# An antibody Fv against NifU-like protein 2

A helical lysine, right beside a phenylalanine, is the landmark of this site on chloroplast NifU-like protein 2 from Theileria orientalis. Its positively charged tip offers a binder a salt bridge, while the neighbouring ring offers a nonpolar surface.

Target sequence: MELNEKNVEGVFDLIRPQLSSDGGGINLCKIVDNEIFVKFTGSCIGCPYRSTTLKEAIENNLTKFLKSPNGRPICVKVLESDN

Starting Fv: VH: DVQLQESGPSLVKPSQTLSLTCSVTGDSVRRRAWSWIRKFPGNRLEYMGYVFSNGVTIYNPSLKSRISITRDTSKNQYYLDLNSVTTEDTATYYCANSELQYWGQGTLVTVSA VL: DIVLTQSPATLSVTPGNSVSLSCRASQSVKSNLHWYQQKSHESPRLLIKFASTLHSGIPSRFSGSGSGTDFTLSINSVETEDFGMYFCQQSLGVPDTFGGGTKLEIK

Predicted complex (target, then binder):
Amino acid sequence: MELNEKNVEGVFDLIRPQLSSDGGGINLCKIVDNEIFVKFTGSCIGCPYRSTTLKEAIENNLTKFLKSPNGRPICVKVLESDN
Amino acid sequence: DVQLQESGPSLVKPSQTLSLTCSVTGDSVRRRAWSWIRKFPGNRLEYMGYVFSNGVTIYNPSLKSRISITRDTSKNQYYLDLNSVTTEDTATYYCANSELQYWGQGTLVTVSA
Amino acid sequence: DIVLTQSPATLSVTPGNSVSLSCRASQSVKSNLHWYQQKSHESPRLLIKFASTLHSGIPSRFSGSGSGTDFTLSINSVETEDFGMYFCQQSLGVPDTFGGGTKLEIK
Repeated sequence: MELNEKNVEGVFDLIRPQLSSDGGGINLCKIVDNEIFVKFTGSCIGCPYRSTTLKEAIENNLTKFLKSPNGRPICVKVLESDN
Repeated sequence: DVQLQESGPSLVKPSQTLSLTCSVTGDSVRRRAWSWIRKFPGNRLEYMGYVFSNGVTIYNPSLKSRISITRDTSKNQYYLDLNSVTTEDTATYYCANSELQYWGQGTLVTVSA
Repeated sequence: DIVLTQSPATLSVTPGNSVSLSCRASQSVKSNLHWYQQKSHESPRLLIKFASTLHSGIPSRFSGSGSGTDFTLSINSVETEDFGMYFCQQSLGVPDTFGGGTKLEIK
């Protein structure tokens, strides 16, 4: 698949069920080349799920189905939640 | 509880299209990624394809020219169409969520002249 | 495609004894390796997800280990209900692929 918002939202289907069971969620903020900017919502704000393990799980799912536009590995960037 | 049930013909002739329905209860077809898997005689399993909540499909490359997965969110169903079948497509077909946590009971489809 | 090779093809065991089943991948799948049980005339049942995480409702006598290319499913003190087929499945690549299975049977 092409790396765009529609396709990233589709891949998030493999992520959101587990986040939702923990009372949390994820929002796609923007895409810049190979970088995917997200915010966590609900109980996932400030949670250890912002750890390397969750970021890597998201990156693995994105890399599985989406093609990087510049040959660089797809990378997830977590933005700070609004206060 | 999430439940899936396959339905469709048990016998299909070579060169025809194999068409199956998965009826989902306890969850919304619109809100998840769903998949079809088949098990050949001899216990070989094959992941056939995915349909995501946004309607995008990803297919096993070995089936790409023959497979179509579609949805009807108003009926809470999704479908498999496999074109130009041969006897090598004889298998038990399962619907499942894409994480393979919930499976249908499976339906045997025999392709025979 | 990422090939998963399961061994042994058949494993005979007396109930009460412990067993280990092997799954080897043709290239690294990291921890994206899952284990399923399938008894005769039933659908596959998820046992272990992500190499070592026990799925909800699965008895604790089941455990998984490994990463990369070499994975093991262990059953401590096999019970009569455990006999059947066991499959590994990788979810890192497209298509997802399955191993050829190990048949666990009574000795």

Every structure and outcome here is a model's prediction, not an experimental measurement. Numbering runs sequentially along each chain rather than by an antibody scheme. Binder residues carry VH or VL; all others belong to the target. Each round mutates the best design so far, called the incumbent.

## The CDR-H2 and CDR-L3 flanks

Round 1 combines VH S53K + VL L92W. The CDR-H2 serine hydrogen-bonds to target D13, also using its backbone, and the CDR-L3 leucine rests against N60. Introducing the pair sharply decreases predicted affinity. No reliable pose emerges. Lysine might seem a natural partner for D13, but both replacements are larger and may crowd the interface.

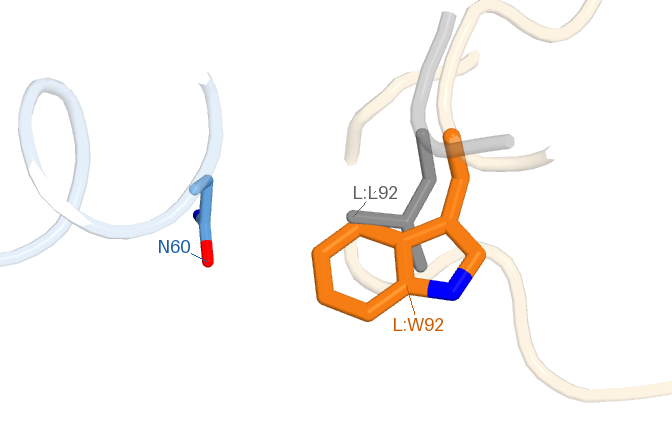
VL L92W near target N60, overlaid on the earlier pose, with the old side chain gray, the new one orange and target residues blue. The close-ups each come from a single predicted structure, whose polar contacts are dashed; the discussion ignores those that don't recur across predictions.

Round 2 makes VH R31K + VL L92E + VL D96Y. The arginine grazes D13, the leucine meets N60, and the aspartate forms a salt bridge with K64. The predicted outcome is a steep decline, with no dependable pose. Tyrosine cannot supply the charge that pairs with K64, a plausible cause among several.

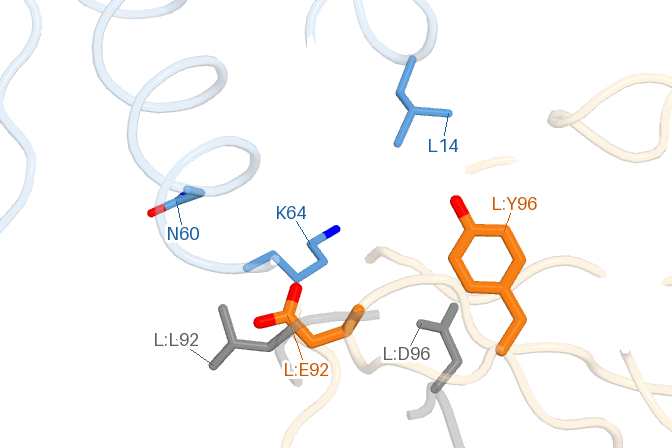
VL L92E + VL D96Y with target L14, N60 and K64.

Round 3 tries VH Y50F + VH N54D + VL L92F. The tyrosine lies against F65, the asparagine touches K6 and hydrogen-bonds to its backbone, and the leucine contacts N60. Predicted binding goes far down, and the complex cannot be placed with confidence. Aspartate lacks asparagine's side-chain hydrogen-bond donor, which may matter.

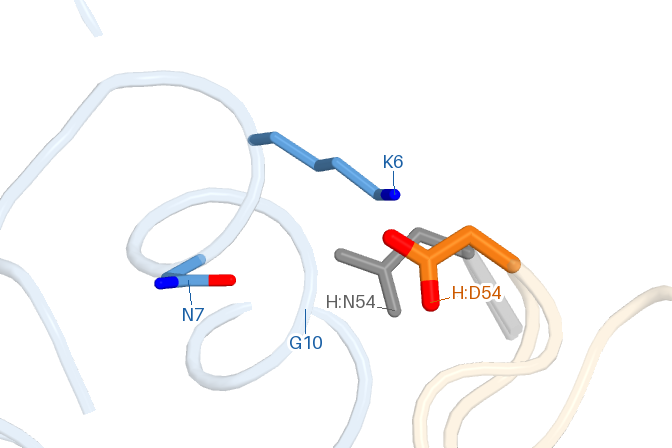
VH N54D with target K6, N7 and G10.

Round 4 tests VL L92V + VL G93Y, where the leucine contacts N60 and the glycine skims K64. Predicted affinity stays about level with the incumbent's. Both new residues only brush K64, suggesting that the leucine's contact with N60 is dispensable and that the added ring finds little to grip.

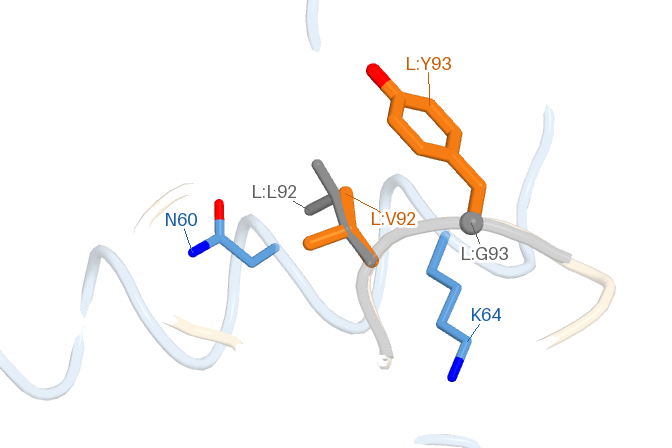
VL L92V + VL G93Y with target N60 and K64.

## The surface around D13 and L14

Round 5 pairs VH S98W + VL L92M. The CDR-H3 serine hardly reaches L14, and the leucine sits against N60. With these mutations, binding would probably be about unchanged. Tryptophan covers L14 and VH R32 gains P17, but methionine only grazes K64, VH F52 leaves G10, and VH S53 loses its backbone bond to D13. Gains and losses may cancel.

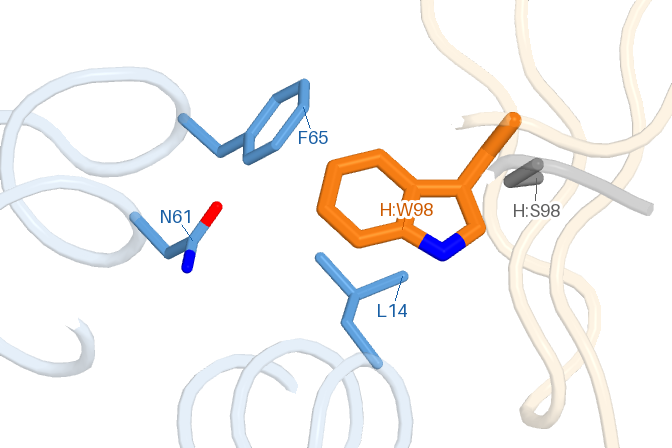
VH S98W with target L14, N61 and F65.

Round 6 brings VH R32S + VL L92I. The CDR-H1 arginine lightly touches D13 and P17, while the leucine meets N60. In the modelled complex, the variant binds less favorably than the incumbent. Serine retains only a faint touch on P17, and isoleucine on K64. VH S53 trades its backbone bond to D13 for packing. Removing a positive charge near D13 may contribute.

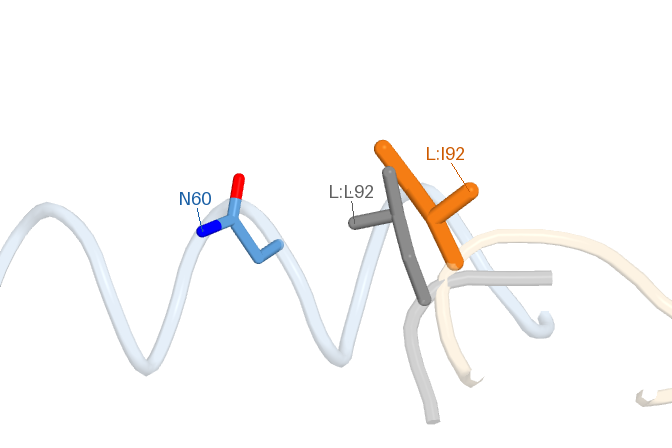
VL L92I with target N60.

Round 7 makes VH S53H + VH N54R, replacing the hydrogen-bonding partners of D13 and the K6 backbone. The pair greatly decreases predicted affinity and leaves no trustworthy pose. This turn of CDR-H2 probably lies too close to the helix for large side chains, and arginine also brings positive charge toward K6.

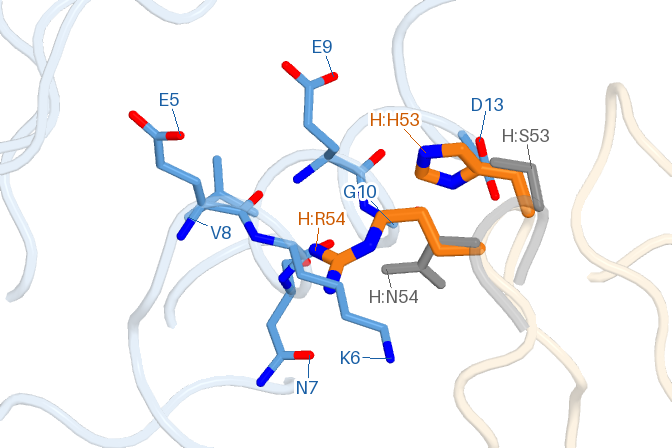
VH S53H + VH N54R overlaid on the earlier pose, with target K6, N7, G10 and D13.

Round 8 changes CDR-H3 with VH S98T + VH E99M. The serine grazes L14, and the glutamate brushes D13, L14 and P17. The predicted outcome is an improvement, making this the incumbent. Both new residues nestle against L14, as does VH A33. VH R32 gains P17, while VH S53 exchanges its backbone bond to D13 for packing. The likely benefit is nonpolar cover for L14, plus removal of a negative charge near D13.

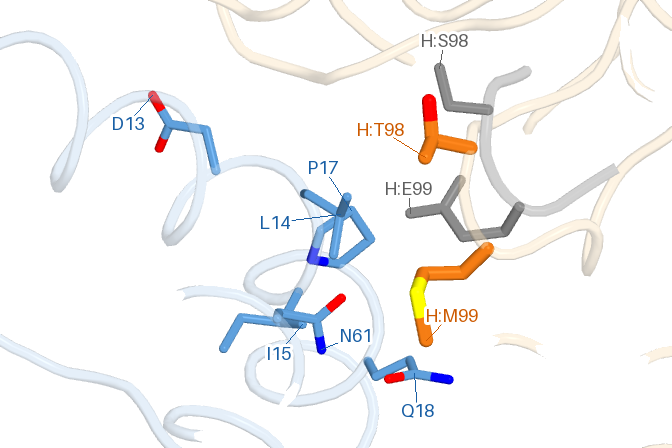
VH S98T + VH E99M with target D13, L14, P17 and Q18.

## The helix bearing N60, K64 and F65

Round 9 tries VL N32S + VL L92Y + VL D96E. The CDR-L1 asparagine hydrogen-bonds to N60 in this incumbent, the leucine also contacts N60, and the aspartate pairs with K64. Predicted binding drops heavily. Serine scarcely reaches N60, yet tyrosine lies against it with a backbone hydrogen bond, and glutamate keeps the salt bridge. VH M99 gains I15, VH Q101 bonds to S21, and VL K49 pairs with D22. These contacts do not explain the decline.

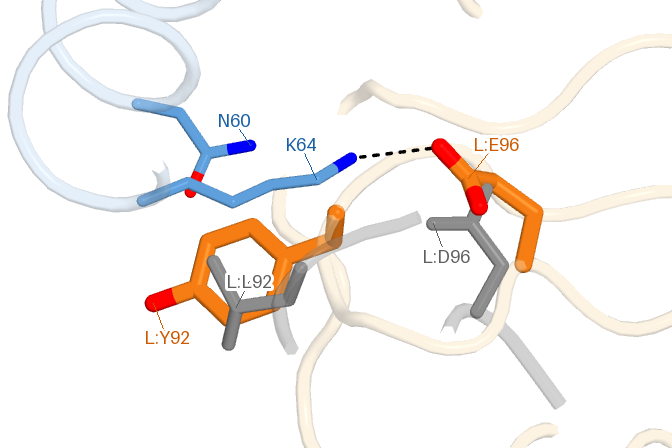
VL L92Y + VL D96E with target N60 and K64.

Round 10 combines VH F52M + VH I58Y + VL V94E. Both VH residues contact M1 and F65, while the valine lies against K64 and F65. Predicted affinity falls far below the incumbent's, with no convincing pose. Three nonpolar neighbours of F65 change together, and putting a charge beside that ring is probably costly even with K64 nearby.

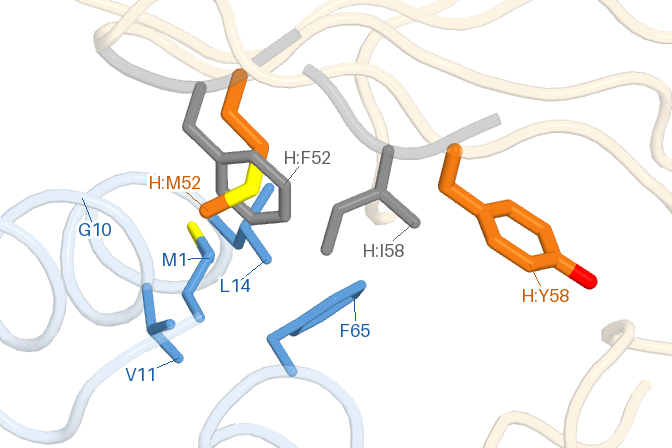
VH F52M + VH I58Y with target M1, G10, V11, L14 and F65.

Round 11 tests VH S53N + VL V94A. The serine sits against D13 and hydrogen-bonds to it; the valine contacts K64 and F65. Binding would probably be weakened. Asparagine touches D13 without the bond, and alanine keeps both partners with less surface. VH R32 loses P17, VH A33 loses L14, and VH N54 loses a bond to N7, suggesting that VH sits less snugly.

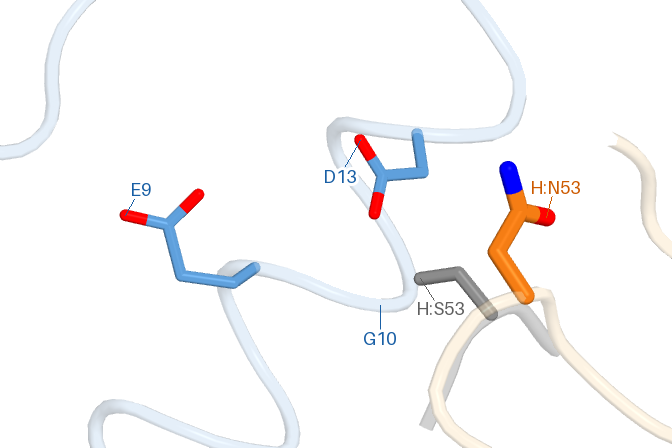
VH S53N with target E9, G10 and D13.

## The rim near Q18 and the centre of the site

Round 12 makes VH Q101T + VL S91G + VL G93A. The glutamine rests against Q18, the serine's backbone hydrogen-bonds to K64, and the glycine skims K64. In the model, this variant binds more favorably and becomes the incumbent. Threonine has no lasting contact, VL G91 preserves the backbone bond, and alanine still only grazes K64. The contacts leave the gain unexplained.

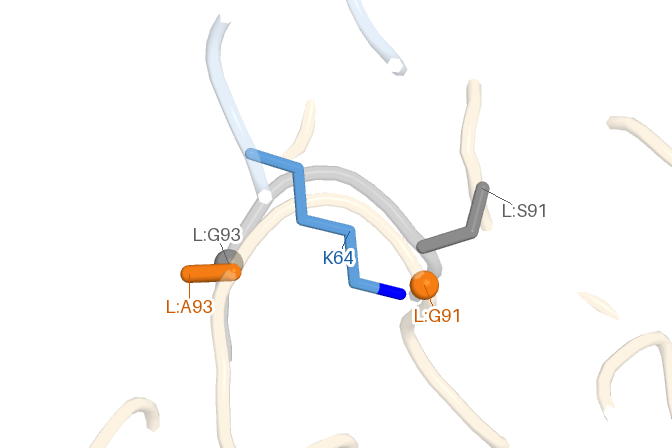
VL S91G + VL G93A with target K64.

Round 13 brings VH R32G + VH F52N + VL L92F. The arginine contacts P17, the phenylalanine meets M1 and F65, and the leucine now just brushes K64. These mutations sharply decrease predicted affinity, and no reliable pose is found. Stripping nonpolar surface from beside P17 and F65 is a likely cause, though the new VL ring may contribute.

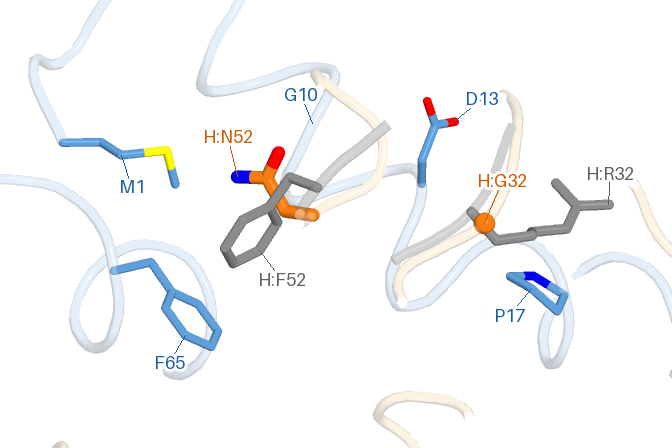
VH R32G + VH F52N overlaid on the earlier pose, with target M1, G10, D13, P17 and F65.

Round 14 combines two reversions with a CDR-L1 mutation: VH T98S + VH T101Q + VL N32S. VH T98 contacts L14, while the other two residues now have no stable partner. The predicted outcome is an improvement, and the variant takes over as incumbent. VH S98 keeps L14, VH Q101 lies against Q18 and hydrogen-bonds to its backbone, and VL S32 grazes N60. VH F52 gains V11 and L14, and VL F50 gains A57. A closer overall fit may be responsible. The return to serine also suggests that methionine was the more useful half of round 8.

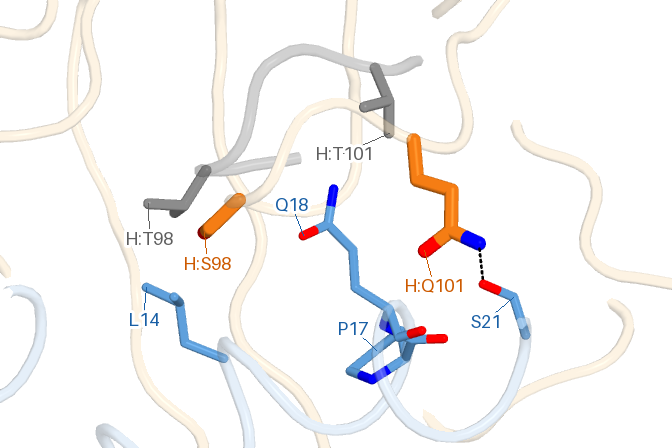
VH T98S + VH T101Q with target L14, P17, Q18 and S21.

Round 15 tries VH R32Y + VH Y50F + VL L92Y, whose original residues contact P17, F65 and N60 respectively. Predicted binding goes far down. All three partners are kept, while VH Y32 adds D13 and R16, and VH F50 adds L14. The wider contact does not account for the loss, although a charge and a hydroxyl have been removed from VH.

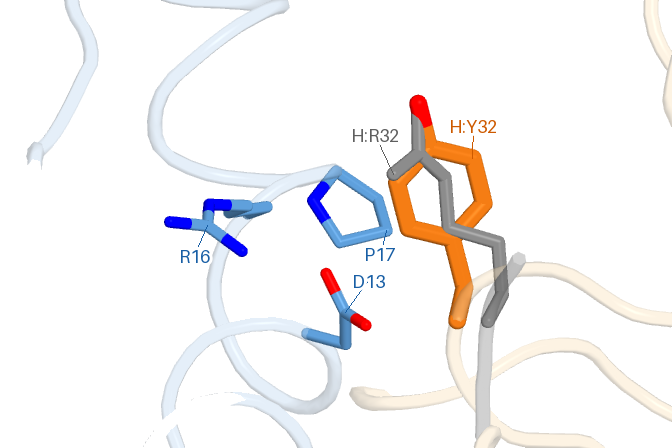
VH R32Y with target D13, R16 and P17.

Round 16 pairs VH A33V + VL L92I, replacing residues that touch L14 and N60. Predicted affinity falls steeply. Valine contacts D13 as well as L14, and isoleucine keeps N60. VH Y50 gains L14 and a bond to K64, and VH S98 bonds to the L14 backbone. The new contacts offer no clear explanation. Valine may crowd the helix, but the isoleucine also featured in round 6's decline.

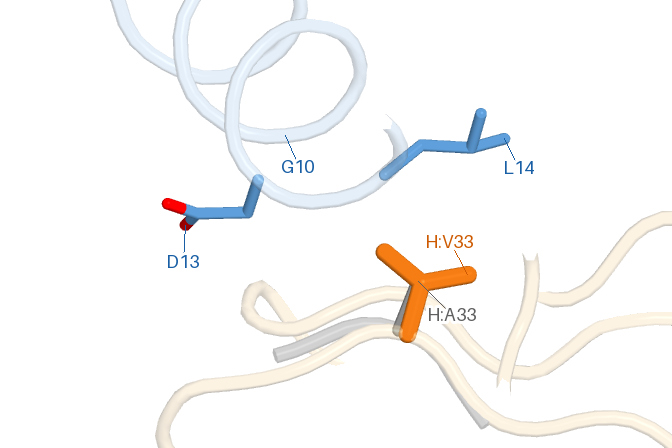
VH A33V with target G10, D13 and L14.

Round 17 makes VH Y50W + VH F52Y + VH M99V. The tyrosine meets F65, the phenylalanine spans M1, G10, V11, L14 and F65, and the methionine contacts L14 and Q18. Binding would probably be severely compromised. No credible pose remains. Larger rings may overfill this nonpolar patch, while valine lacks methionine's reach.

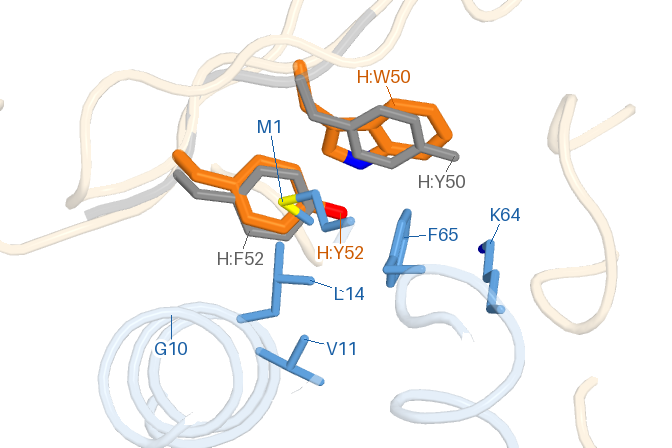
VH Y50W + VH F52Y with target M1, G10, V11, L14, K64 and F65.

Round 18 tests VL G91S + VL V94I. The glycine's backbone bonds to K64, and the valine contacts K64 and F65. In the model, the variant binds about as favorably as the incumbent, which stays in place. Both positions keep their contacts, and VH Y50 adds a bond to K64. Either small residue can apparently supply the backbone bond, and the neighbouring surface seems to accommodate isoleucine.

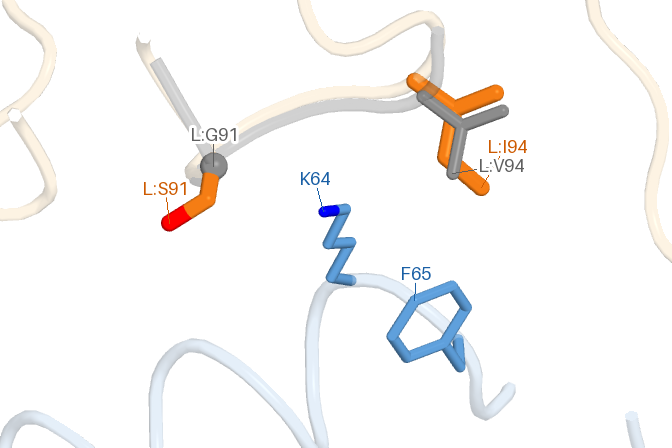
VL G91S + VL V94I with target K64 and F65.

## The whole interface

The best design is the round 14 variant, which carries VH E99M + VL N32S + VL S91G + VL G93A. It has a confidently modelled interface and is predicted to bind far better than the starting Fv.

Final Fv: VH: DVQLQESGPSLVKPSQTLSLTCSVTGDSVRRRAWSWIRKFPGNRLEYMGYVFSNGVTIYNPSLKSRISITRDTSKNQYYLDLNSVTTEDTATYYCANSMLQYWGQGTLVTVSA VL: DIVLTQSPATLSVTPGNSVSLSCRASQSVKSSLHWYQQKSHESPRLLIKFASTLHSGIPSRFSGSGSGTDFTLSINSVETEDFGMYFCQQGLAVPDTFGGGTKLEIK

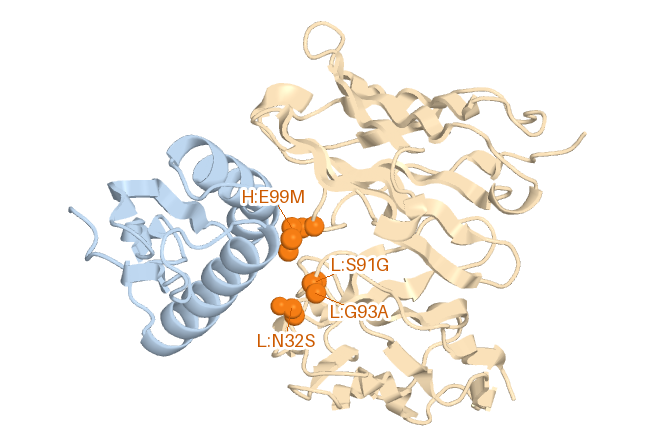
The final complex, with the target pale blue, the binder pale orange and side chains that differ from the start as orange spheres.

The predictions favor close nonpolar cover of target L14 and F65. L14 is met by small VH A33 and VH S98, flexible VH M99 and the ring of VH F52. That ring also joins aromatic VH Y50 and the branched aliphatic VH I58 and VL V94 around F65.

Around this core, they favor compact polar partners: VH S53 for D13, VH N54 for K6 and N7, and acidic VL D96 with the backbone of VL G91 for K64. Longer side chains serve the rim, with VH R32 on P17, VH Q101 on Q18 and VL K30 on N60.

They argue against enlarging VH A33 or VH S53, replacing VH R32, VH Y50, VH F52, VH N54 or VL D96, and putting an aromatic ring at VL 92. Each warning rests on combined mutations, so individual blame remains uncertain. Extra contacts alone are a poor guide here: the predictions favor designs that cover L14 while preserving the existing fit around D13, K64 and F65.